# An antibody Fv against bacterial small ribosomal subunit protein bS20

Target sequence: MVPNTQVNKSAEKRVRQDRRKREQNRLVRGYIRDMMRQARSTEDEQSAKEAIPHAYSILDKAAKKGLIPKKTCARYKARIALRANRLKVAE

Starting Fv, with heavy and light chains each numbered sequentially: VH: QVQLKESGPGLVAPSQSLSITCTVSGLSDALYSENWVRQPPGKGLEWLGMILDGYQKRYNSTLKSRLSISKDNSKSQIFLKMNSLQTIDDARYYCVRLELDKVYLDYWGQGTLVTVSA VL: QAVVTQESALTTSPGETVTLTCRSSTGAVADRYVANWVQEKPDHLFTGLIGATDNRVPGVPARFSGSLIGDKAALTITGAQTEDEAIYFCALVSSSPTVFGGGTKLTVL

In silico complex, binder last:
């Protein structure tokens, strides 16, 4: 008879690890989602340019820690840069 | 090891502005935010706001019009400014680190007492 | 804004197991928040204990554990010690505000 305690402990550990990862991801994604929303709604070229180094720093740190995929990081950086470029052209 | 220490004015006249500095020492690779929290005498804790990586900011919605948080990365200092103080703002003010990888409030300063003399 | 409710006071004895709880007025704690636990000792000494519901801050004794019990977050002290007499705050973290409970005063007799 396999002890239920060993099976339950392995399953319980995986559940806790998965929950913590989901909690991390949800929190960080919330910060990033709001940052991206703000950047996309910016109407001022100067504010958009000033945001780039800070947004890139946050995105790079999150990707380095595995909190977002590297492809997501690159896509979000590109969106911020394109927004700044559109505001430059429109002015 | 990370340490946080608040420095503030102690006594503030009514209607004046409060400025508090949090000095962070120790190196960390973590993704973290610095948070401001206060505790009025004999009461619980109230979150005031946060700054992430020196840039992204959030404020307690009921206090937002009076608050400003900023960071000088080169000096490892975080600043809290609060305008129009009244006696209800009497509290011990803390800076607190939220480590985002593990999602814990791991480092707390010892706090600085602010009294608004009436 | 959420109202976060904790027991106002609990009494235990050395060696006993005690559980503190934390409830959000918005529903299940885990739906919107990441639960944290913080200890306050005299004089205004705050120490982080638990984050991400059950993740101990490095250096925190193993007798402290965190969990979810139904809709609530819980802090359990297994084998309480006299130095555990303190006020324990639940902190519910989100990308929005962090909301604190009123604190539970734990007495260890």
């Amino acid at each position: 008879m396999v002890p239920n305690t060993q099976v339950n402990k392995s399953a319980e550990k995986r559940v806790r690890q998965d929950r913590r990862k989901r909690e991390q991801n949800r929190l960080v994604r919330g910060y990033i989602r709001d940052m991206m929303r703000q950047a996309r709604s910016t109407e001022d070229e100067q504010s958009a340019k000033e945001a780039i180094p800070h947004a890139y720093s946050i995105l790079d740190k999150a990707a380095k820690k595995g909190l977002i995929p590297k492809k997501t990081c690159a896509r979000y950086k590109a969106r911020i840069a394109l927004r700044a470029n559109r505001l430059k052209v429109a002015e | 090891q990370v340490q946080l220490k608040e420095s503030g004015p102690g006594l503030v006249a009514p209607s004046q502005s409060l400025s508090i500095t949090c000095t962070v020492s120790g190196l960390s690779d973590a993704l973290y935010s610095e948070n401001w929290v206060r505790q009025p005498p004999g009461k619980g804790l109230e979150w005031l706001g946060m700054i992430l990586d020196g840039y992204q900011k959030r404020y307690n919605s009921t206090l937002k019009s009076r608050l400003s948080i900023s960071k000088d990365n080169s000096k490892s200092q975080i600043f809290l400014k609060m305008n129009s103080l009244q006696t209800i703002d009497d509290a011990r003010y803390y800076c607190v680190r939220l480590e985002l990888d593990k999602v814990y409030l791991d480092y707390w300063g010892q706090g600085t007492l602010v009294t608004v003399s009436a | 804004q959420a109202v976060v409710t904790q027991e106002s006071a609990l009494t235990t004895s050395p060696g006993e197991t005690v559980t503190l709880t934390c409830r959000s007025s918005t529903g299940a704690v885990a739906d919107r928040y990441v639960a944290n636990w913080v200890q306050e000792k005299p004089d205004h000494l705050f120490t982080g204990l638990i984050g991400a519901t059950d993740n101990r801050v490095p250096g925190v004794p193993a007798r402290f554990s965190g969990s979810l019990i139904g809709d609530k977050a819980a802090l359990t002290i297994t084998g309480a010690q006299t130095e555990d007499e303190a006020i324990y705050f639940c902190a519910l973290v989100s990308s929005s505000p962090t909301v604190f409970g009123g604190g539970t005063k734990l007495t260890v007799l």

Every structure here is a model, and every effect on binding is computed from those models, not measured.

## CDR-H2, CDR-H3 and CDR-L3

Q: Trial 1 is heavy Q56->L + heavy K102->Y. Heavy Q56 lies against target Y31 and M35 and hydrogen-bonds to the Y31 backbone, while heavy K102 grazes target Q24. What happens?

A: The pair is predicted to strengthen binding and is carried forward. Heavy L56 gives up the hydrogen bond but covers target Y31, D34 and M35, and heavy Y102 meets target R20. Neighboring heavy Y55 gains a backbone hydrogen bond to target Q38. Leucine plausibly suits the nonpolar Y31 and M35 surface, though either mutation could be responsible.

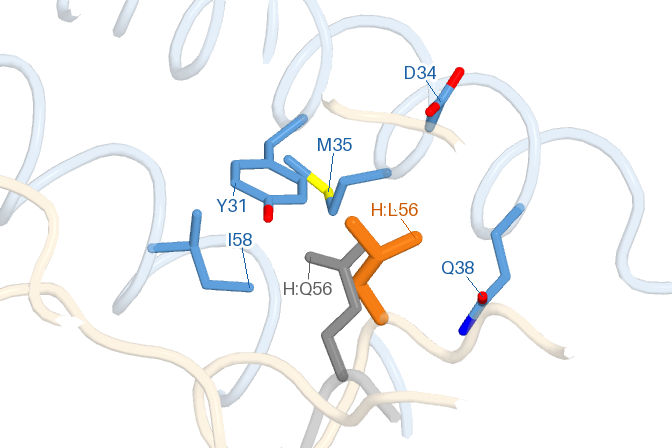
Heavy Q56->L, with the old side chain in gray, the new one in orange, and target residues including Y31, D34 and M35 in blue. Only one of the repeated predictions is pictured each time, with dashes for its possible hydrogen bonds; the text counts only contacts that most of the models share.

Q: Trial 2 tries heavy D101->E + light S95->D. Heavy D101 has a salt bridge to target K65 and a backbone hydrogen bond to target R20; light S95 rests on target G30 and Y31. How does it fare?

A: Predicted binding strengthens, and both mutations join the best design so far. Heavy E101 keeps the salt bridge and also lies along K65, while light D95 pairs with target R33. Acidic side chains probably suit this basic target, but their separate contributions are unknown.

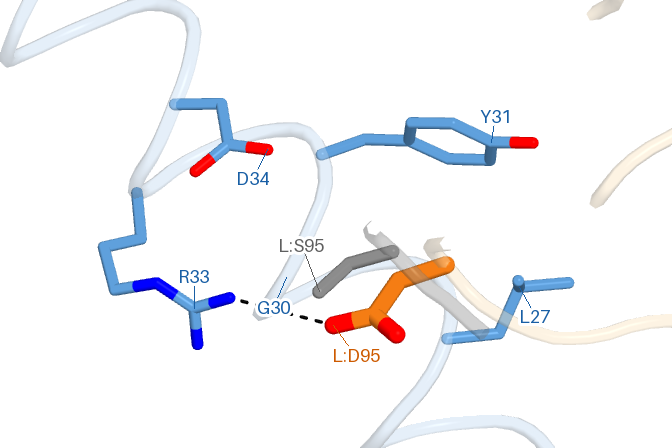
Light S95->D beside target G30, Y31 and R33.

Q: In trial 3, heavy S33 has no lasting target contact, and light S94 only brushes target L27 and Y31. What does heavy S33->A + light S94->D do?

A: Predicted binding is essentially unchanged, so neither is kept. Heavy A33 stays clear of the target and light D94 remains marginal. An added acid probably offers little without a basic partner in reach.

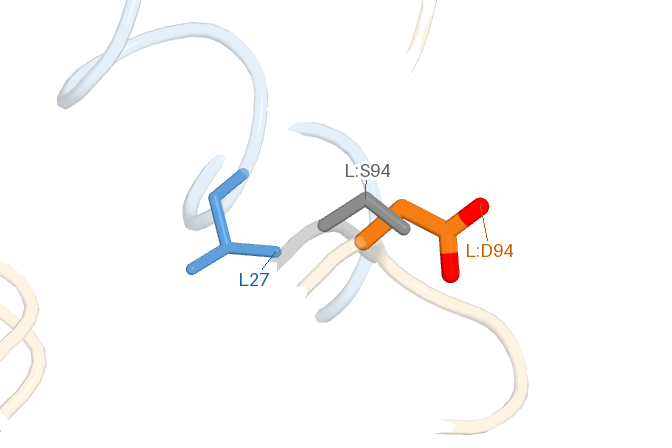
Light S94->D near target L27.

## The tip of CDR-H2

Q: Trial 4 makes heavy A30->S + heavy Y55->V. Heavy A30 skims target K61. Heavy Y55 touches target M35, Q38, A39, A51 and H54, with hydrogen bonds to Q38 and the A39 backbone. What follows?

A: This is predicted to weaken binding greatly, and it is dropped. Heavy S30 stays peripheral, while heavy V55 no longer reaches Q38 or A39. Heavy D53 also loses its hydrogen bonds to target H54 and S57. Valine is probably too short to span this site, and it lacks tyrosine's hydroxyl.

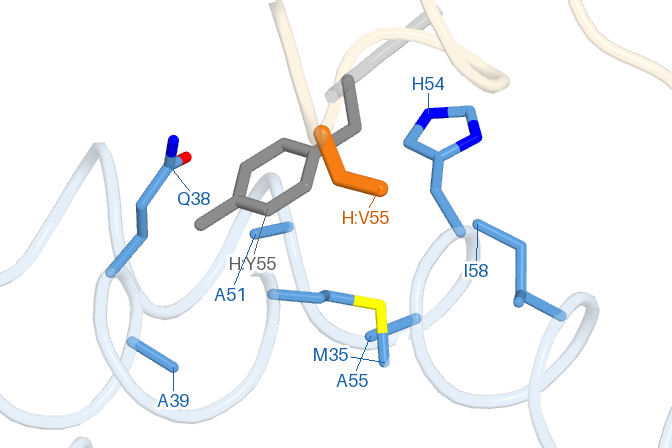
Heavy Y55->V among target M35, Q38, A39, A51 and H54.

Q: Trial 5 is heavy G54->E + heavy Y55->V, replacing the same tyrosine along with a glycine that grazes target H54. What is the result?

A: Binding is predicted to weaken, and the pair is discarded. Heavy E54 adds no firm contact, and heavy V55 reaches only target M35 and H54. Two setbacks sharing the valine point toward the missing tyrosine, although it is never replaced alone.

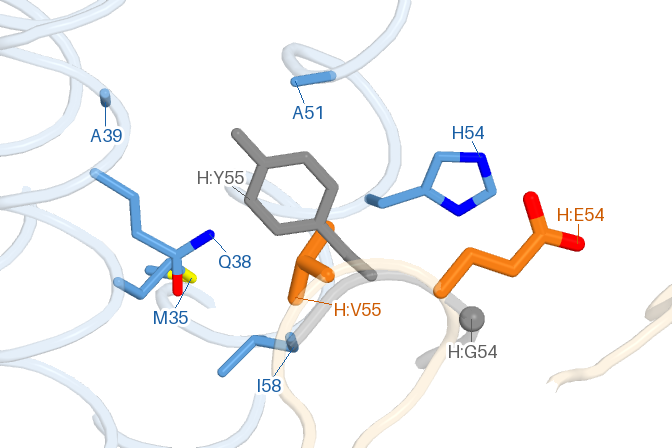
Heavy G54->E + heavy Y55->V near target M35, Q38 and H54.

Q: Heavy D53 hydrogen-bonds to target H54 and S57 and touches I58, while heavy G54 sits at the edge of target H54. How does trial 6, heavy D53->Q + heavy G54->Y, turn out?

A: The models predict much weaker binding, so neither mutation stays. Heavy Q53 retains I58 but none of the hydrogen bonds. Heavy Y54 leans on target H54, and heavy Y55 loses target Q38. Larger side chains may disturb the fit of this turn.

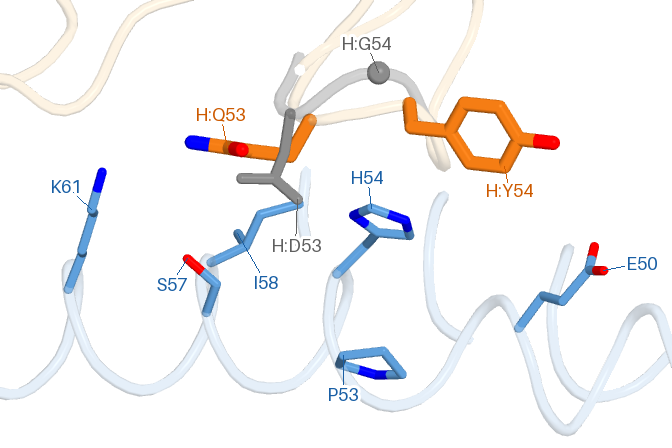
Heavy D53->Q + heavy G54->Y facing target H54, S57 and I58.

## CDR-H3 and CDR-L3

Q: Trial 7 tests heavy E101->D + light S94->T. Heavy E101 lies along target K65 in a salt bridge, and light S94 brushes target L27 and Y31. Does the prediction move?

A: The pair is predicted to weaken binding and is set aside. Heavy D101 keeps the K65 interactions and adds backbone hydrogen bonds to target R20 and Q24, while light T94 remains marginal. These contacts do not explain the decline, though trial 2 also favors the design with glutamate.

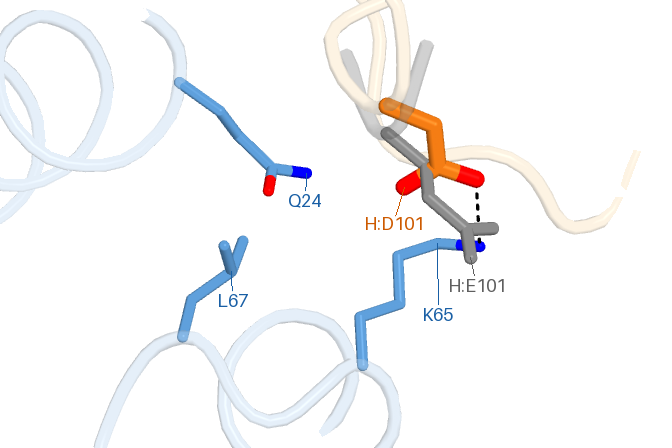
Heavy E101->D with target Q24, K65 and L67.

Q: Light V93 sits on target L27, and light D95 touches target G30 and pairs with R33. What comes of trial 8, light V93->R + light D95->S?

A: Predicted binding holds about level, and the best design so far stands. Light R93 still touches L27, but light S95 has no stable contact. The R33 salt bridge may be dispensable, or the arginine may offset its loss.

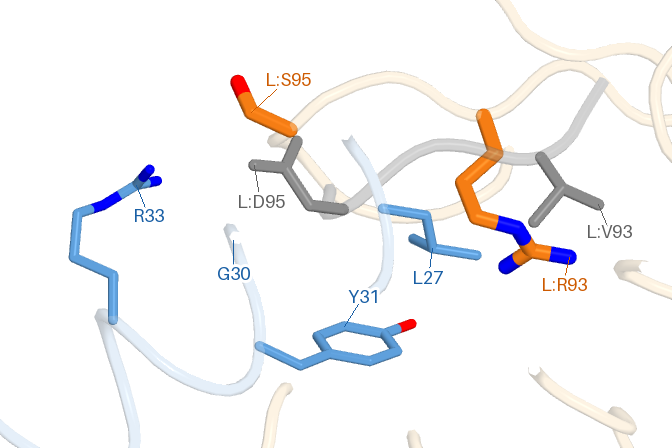
Light V93->R + light D95->S near target L27, G30 and R33.

## The nonpolar patch and its surroundings

Q: Trial 9 brings heavy D29->N + heavy L52->I. Heavy D29 is at the fringe of target K65, and heavy L52 contacts target Y31 and I58. What is the effect?

A: Weaker binding is predicted, and the pair is not kept. Both new residues retain the old contacts, leaving the cause unclear. Losing a negative charge near K65 could matter, as could isoleucine's branch close to the backbone.

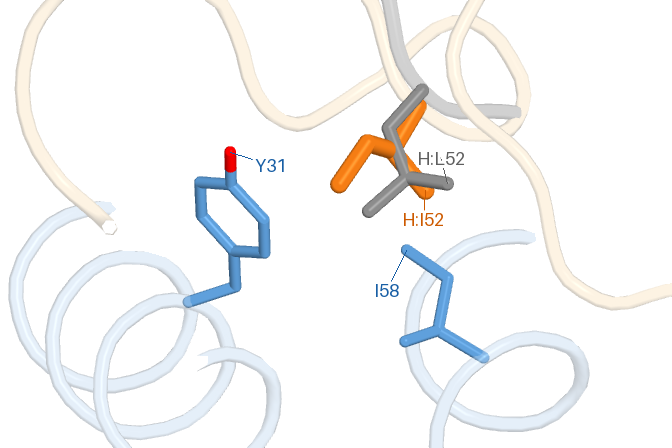
Heavy L52->I against target Y31 and I58.

Q: Trial 10 is heavy D53->S + heavy L56->I. Heavy D53 hydrogen-bonds to target H54 and S57, and heavy L56 covers target Y31, D34 and M35. How does it compare?

A: It is predicted to weaken binding and is left behind. Heavy S53 keeps a backbone hydrogen bond to H54 but loses the side-chain bonds. Heavy I56 trades D34 for target I58, and heavy Y55 loses its hydrogen bonds to target Q38 and A39. Either mutation might unsettle the loop.

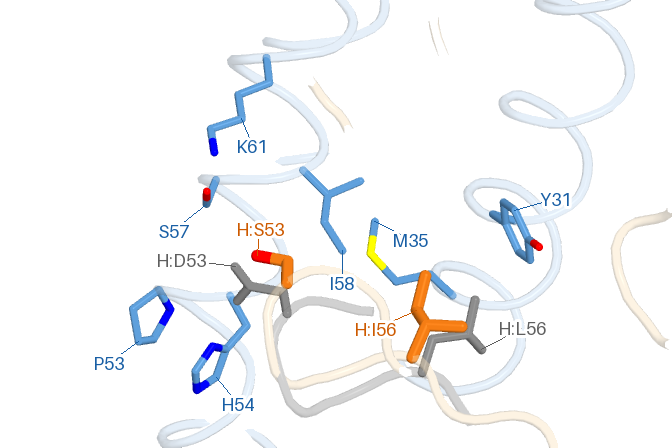
Heavy D53->S + heavy L56->I with target Y31, M35, H54 and S57.

Q: Heavy L98 only just reaches target Y31, and light A52 skims target Q24. What does trial 11, heavy L98->F + light A52->E, produce?

A: There is little change in predicted binding, and neither is adopted. Heavy F98 meets target L27. Light E52 touches target R20 and Q24 but approaches E23, where charge repulsion may cancel any benefit.

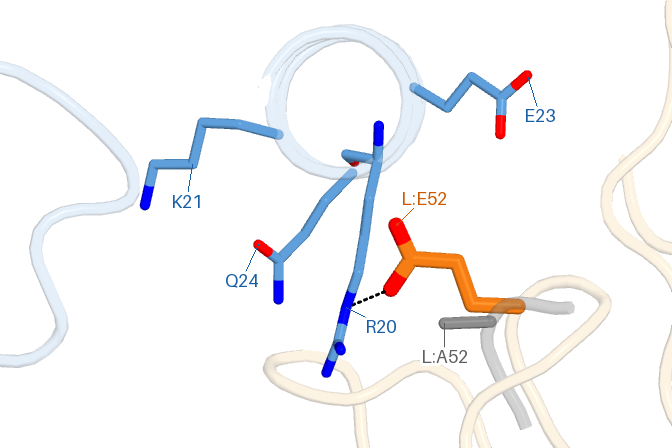
Light A52->E near target R20, E23 and Q24.

Q: Trial 12 uses heavy L56->N + heavy Y102->R. Heavy L56 covers target Y31, D34 and M35, while heavy Y102 now only grazes target Q24. What do the models say?

A: They predict a large weakening of binding, and the pair is dropped. Heavy N56 hydrogen-bonds to the Y31 backbone but leaves D34 and M35, and heavy D53 loses its bonds to target H54 and S57. As in trial 1, nonpolar coverage seems preferable to that backbone bond. However, both trials also alter heavy position 102, where a positive charge may be unwelcome even though heavy R102 remains marginal.

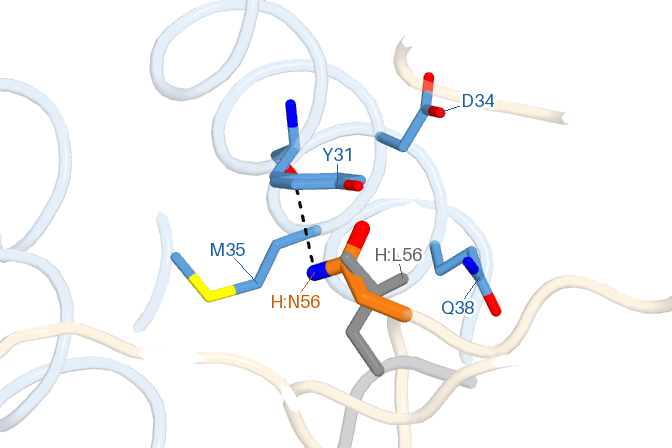
Heavy L56->N beside target Y31, D34 and M35.

Q: In trial 13, heavy L31 rests on target K61 and A62, and heavy L56 on target Y31, D34 and M35. What about heavy L31->I + heavy L56->I?

A: Predicted binding weakens, so both leucines stay. Heavy I31 keeps the same partners, while heavy I56 again exchanges D34 for target I58 and heavy Y55 loses target Q38. The echo of trial 10 suggests that shape matters at heavy position 56, as well as nonpolar character.

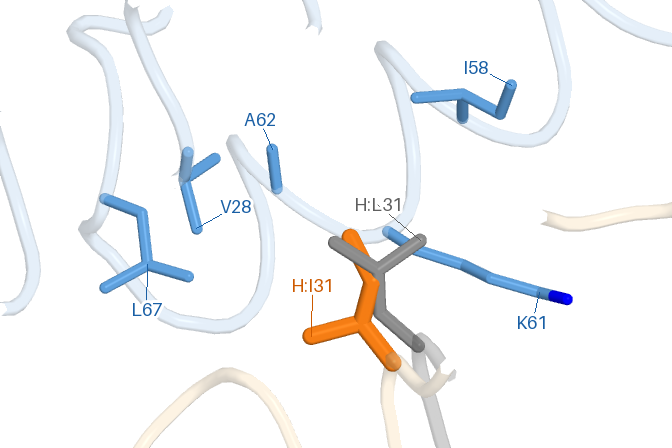
Heavy L31->I near target I58, K61 and A62.

Q: Trial 14 makes heavy L52->Y + light T53->F. Heavy L52 contacts target Y31 and I58, whereas light T53 has no persistent partner. Where does this lead?

A: Binding is predicted to stay much the same, and the best design so far remains. Heavy Y52 adds target M35 and light F53 meets target E23, but heavy D53 loses target S57 and I58. The gains and losses may balance.

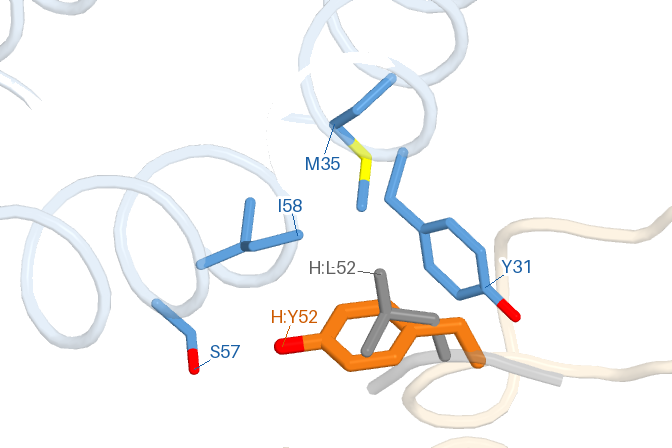
Heavy L52->Y with target Y31, M35, S57 and I58.

Q: Heavy L31 touches target K61 and A62, and heavy L100 spans target L27 and Y31. How does trial 15, heavy L31->I + heavy L100->F, fare?

A: The combination is predicted to weaken binding sharply and is discarded. Heavy I31 keeps its partners, but heavy F100 loses L27, and heavy E101 no longer lies along target K65. The rigid ring may fit poorly, although heavy I31 also appears in trial 13 and could share the blame.

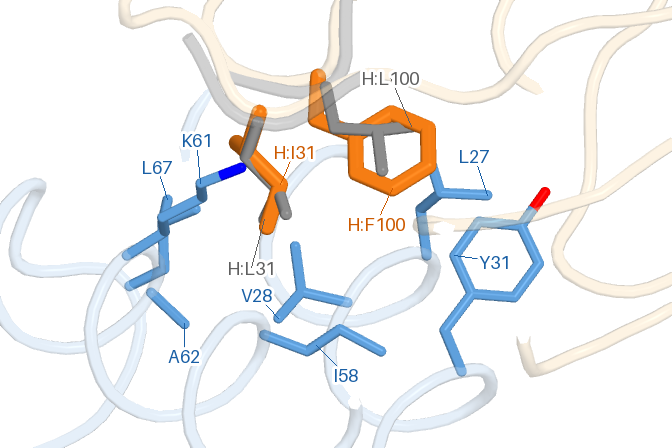
Heavy L31->I + heavy L100->F around target L27, Y31, K61 and A62.

## CDR-L1 and CDR-L3

Q: Trial 16 tries light A30->E + light S94->L. Light A30 grazes target E23 and R26, and light S94 brushes target L27 and Y31. What happens?

A: Predicted binding shows no clear shift, and neither is retained. Light E30 forms a salt bridge with target R19 but sits near E23, so attraction and repulsion may offset each other. Light L94 makes only faint contact with L27.

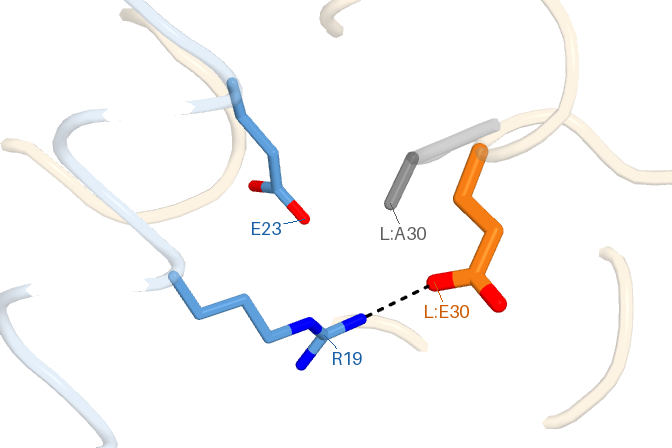
Light A30->E near target R19 and E23.

## The whole interface

The best design overall comes from trial 2 and carries heavy Q56->L + heavy D101->E + heavy K102->Y + light S95->D. It is predicted to bind far more strongly than the start, and its interface is modelled with confidence.

Final Fv: VH: QVQLKESGPGLVAPSQSLSITCTVSGLSDALYSENWVRQPPGKGLEWLGMILDGYLKRYNSTLKSRLSISKDNSKSQIFLKMNSLQTIDDARYYCVRLELEYVYLDYWGQGTLVTVSA VL: QAVVTQESALTTSPGETVTLTCRSSTGAVADRYVANWVQEKPDHLFTGLIGATDNRVPGVPARFSGSLIGDKAALTITGAQTEDEAIYFCALVSDSPTVFGGGTKLTVL

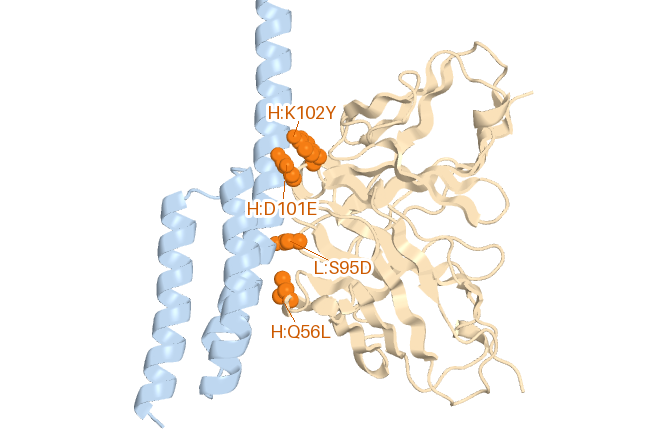
The final complex, with the target in pale blue, the binder in pale orange, and side chains that differ from the start as orange spheres.

## What bS20 wants from a binder

The predictions favor nonpolar coverage of target L27, Y31, M35 and I58, supplied by heavy M50, L52, L56, L100 and V103 and light V93, with heavy L31 on target K61 and A62. They also favor a tyrosine at heavy 55, reaching target Q38 and A39, and an aspartate at heavy 53, hydrogen-bonding to target H54 and S57. Because mutations come in pairs, these individual preferences are inferences.

Around that core, the favored design matches charges: heavy E101 with target K65, light D54 with target R20, heavy R58 with target D34, and light D95 with target R33, though this last pair may be optional.

The predictions argue against shrinking heavy Y55, replacing heavy D53, or placing a polar residue at heavy 56. Designs with isoleucine at heavy 31, 52 or 56, or phenylalanine at heavy 100, also fare worse. Changes at light 94 and new acids near target E23 bring no evident predicted gain.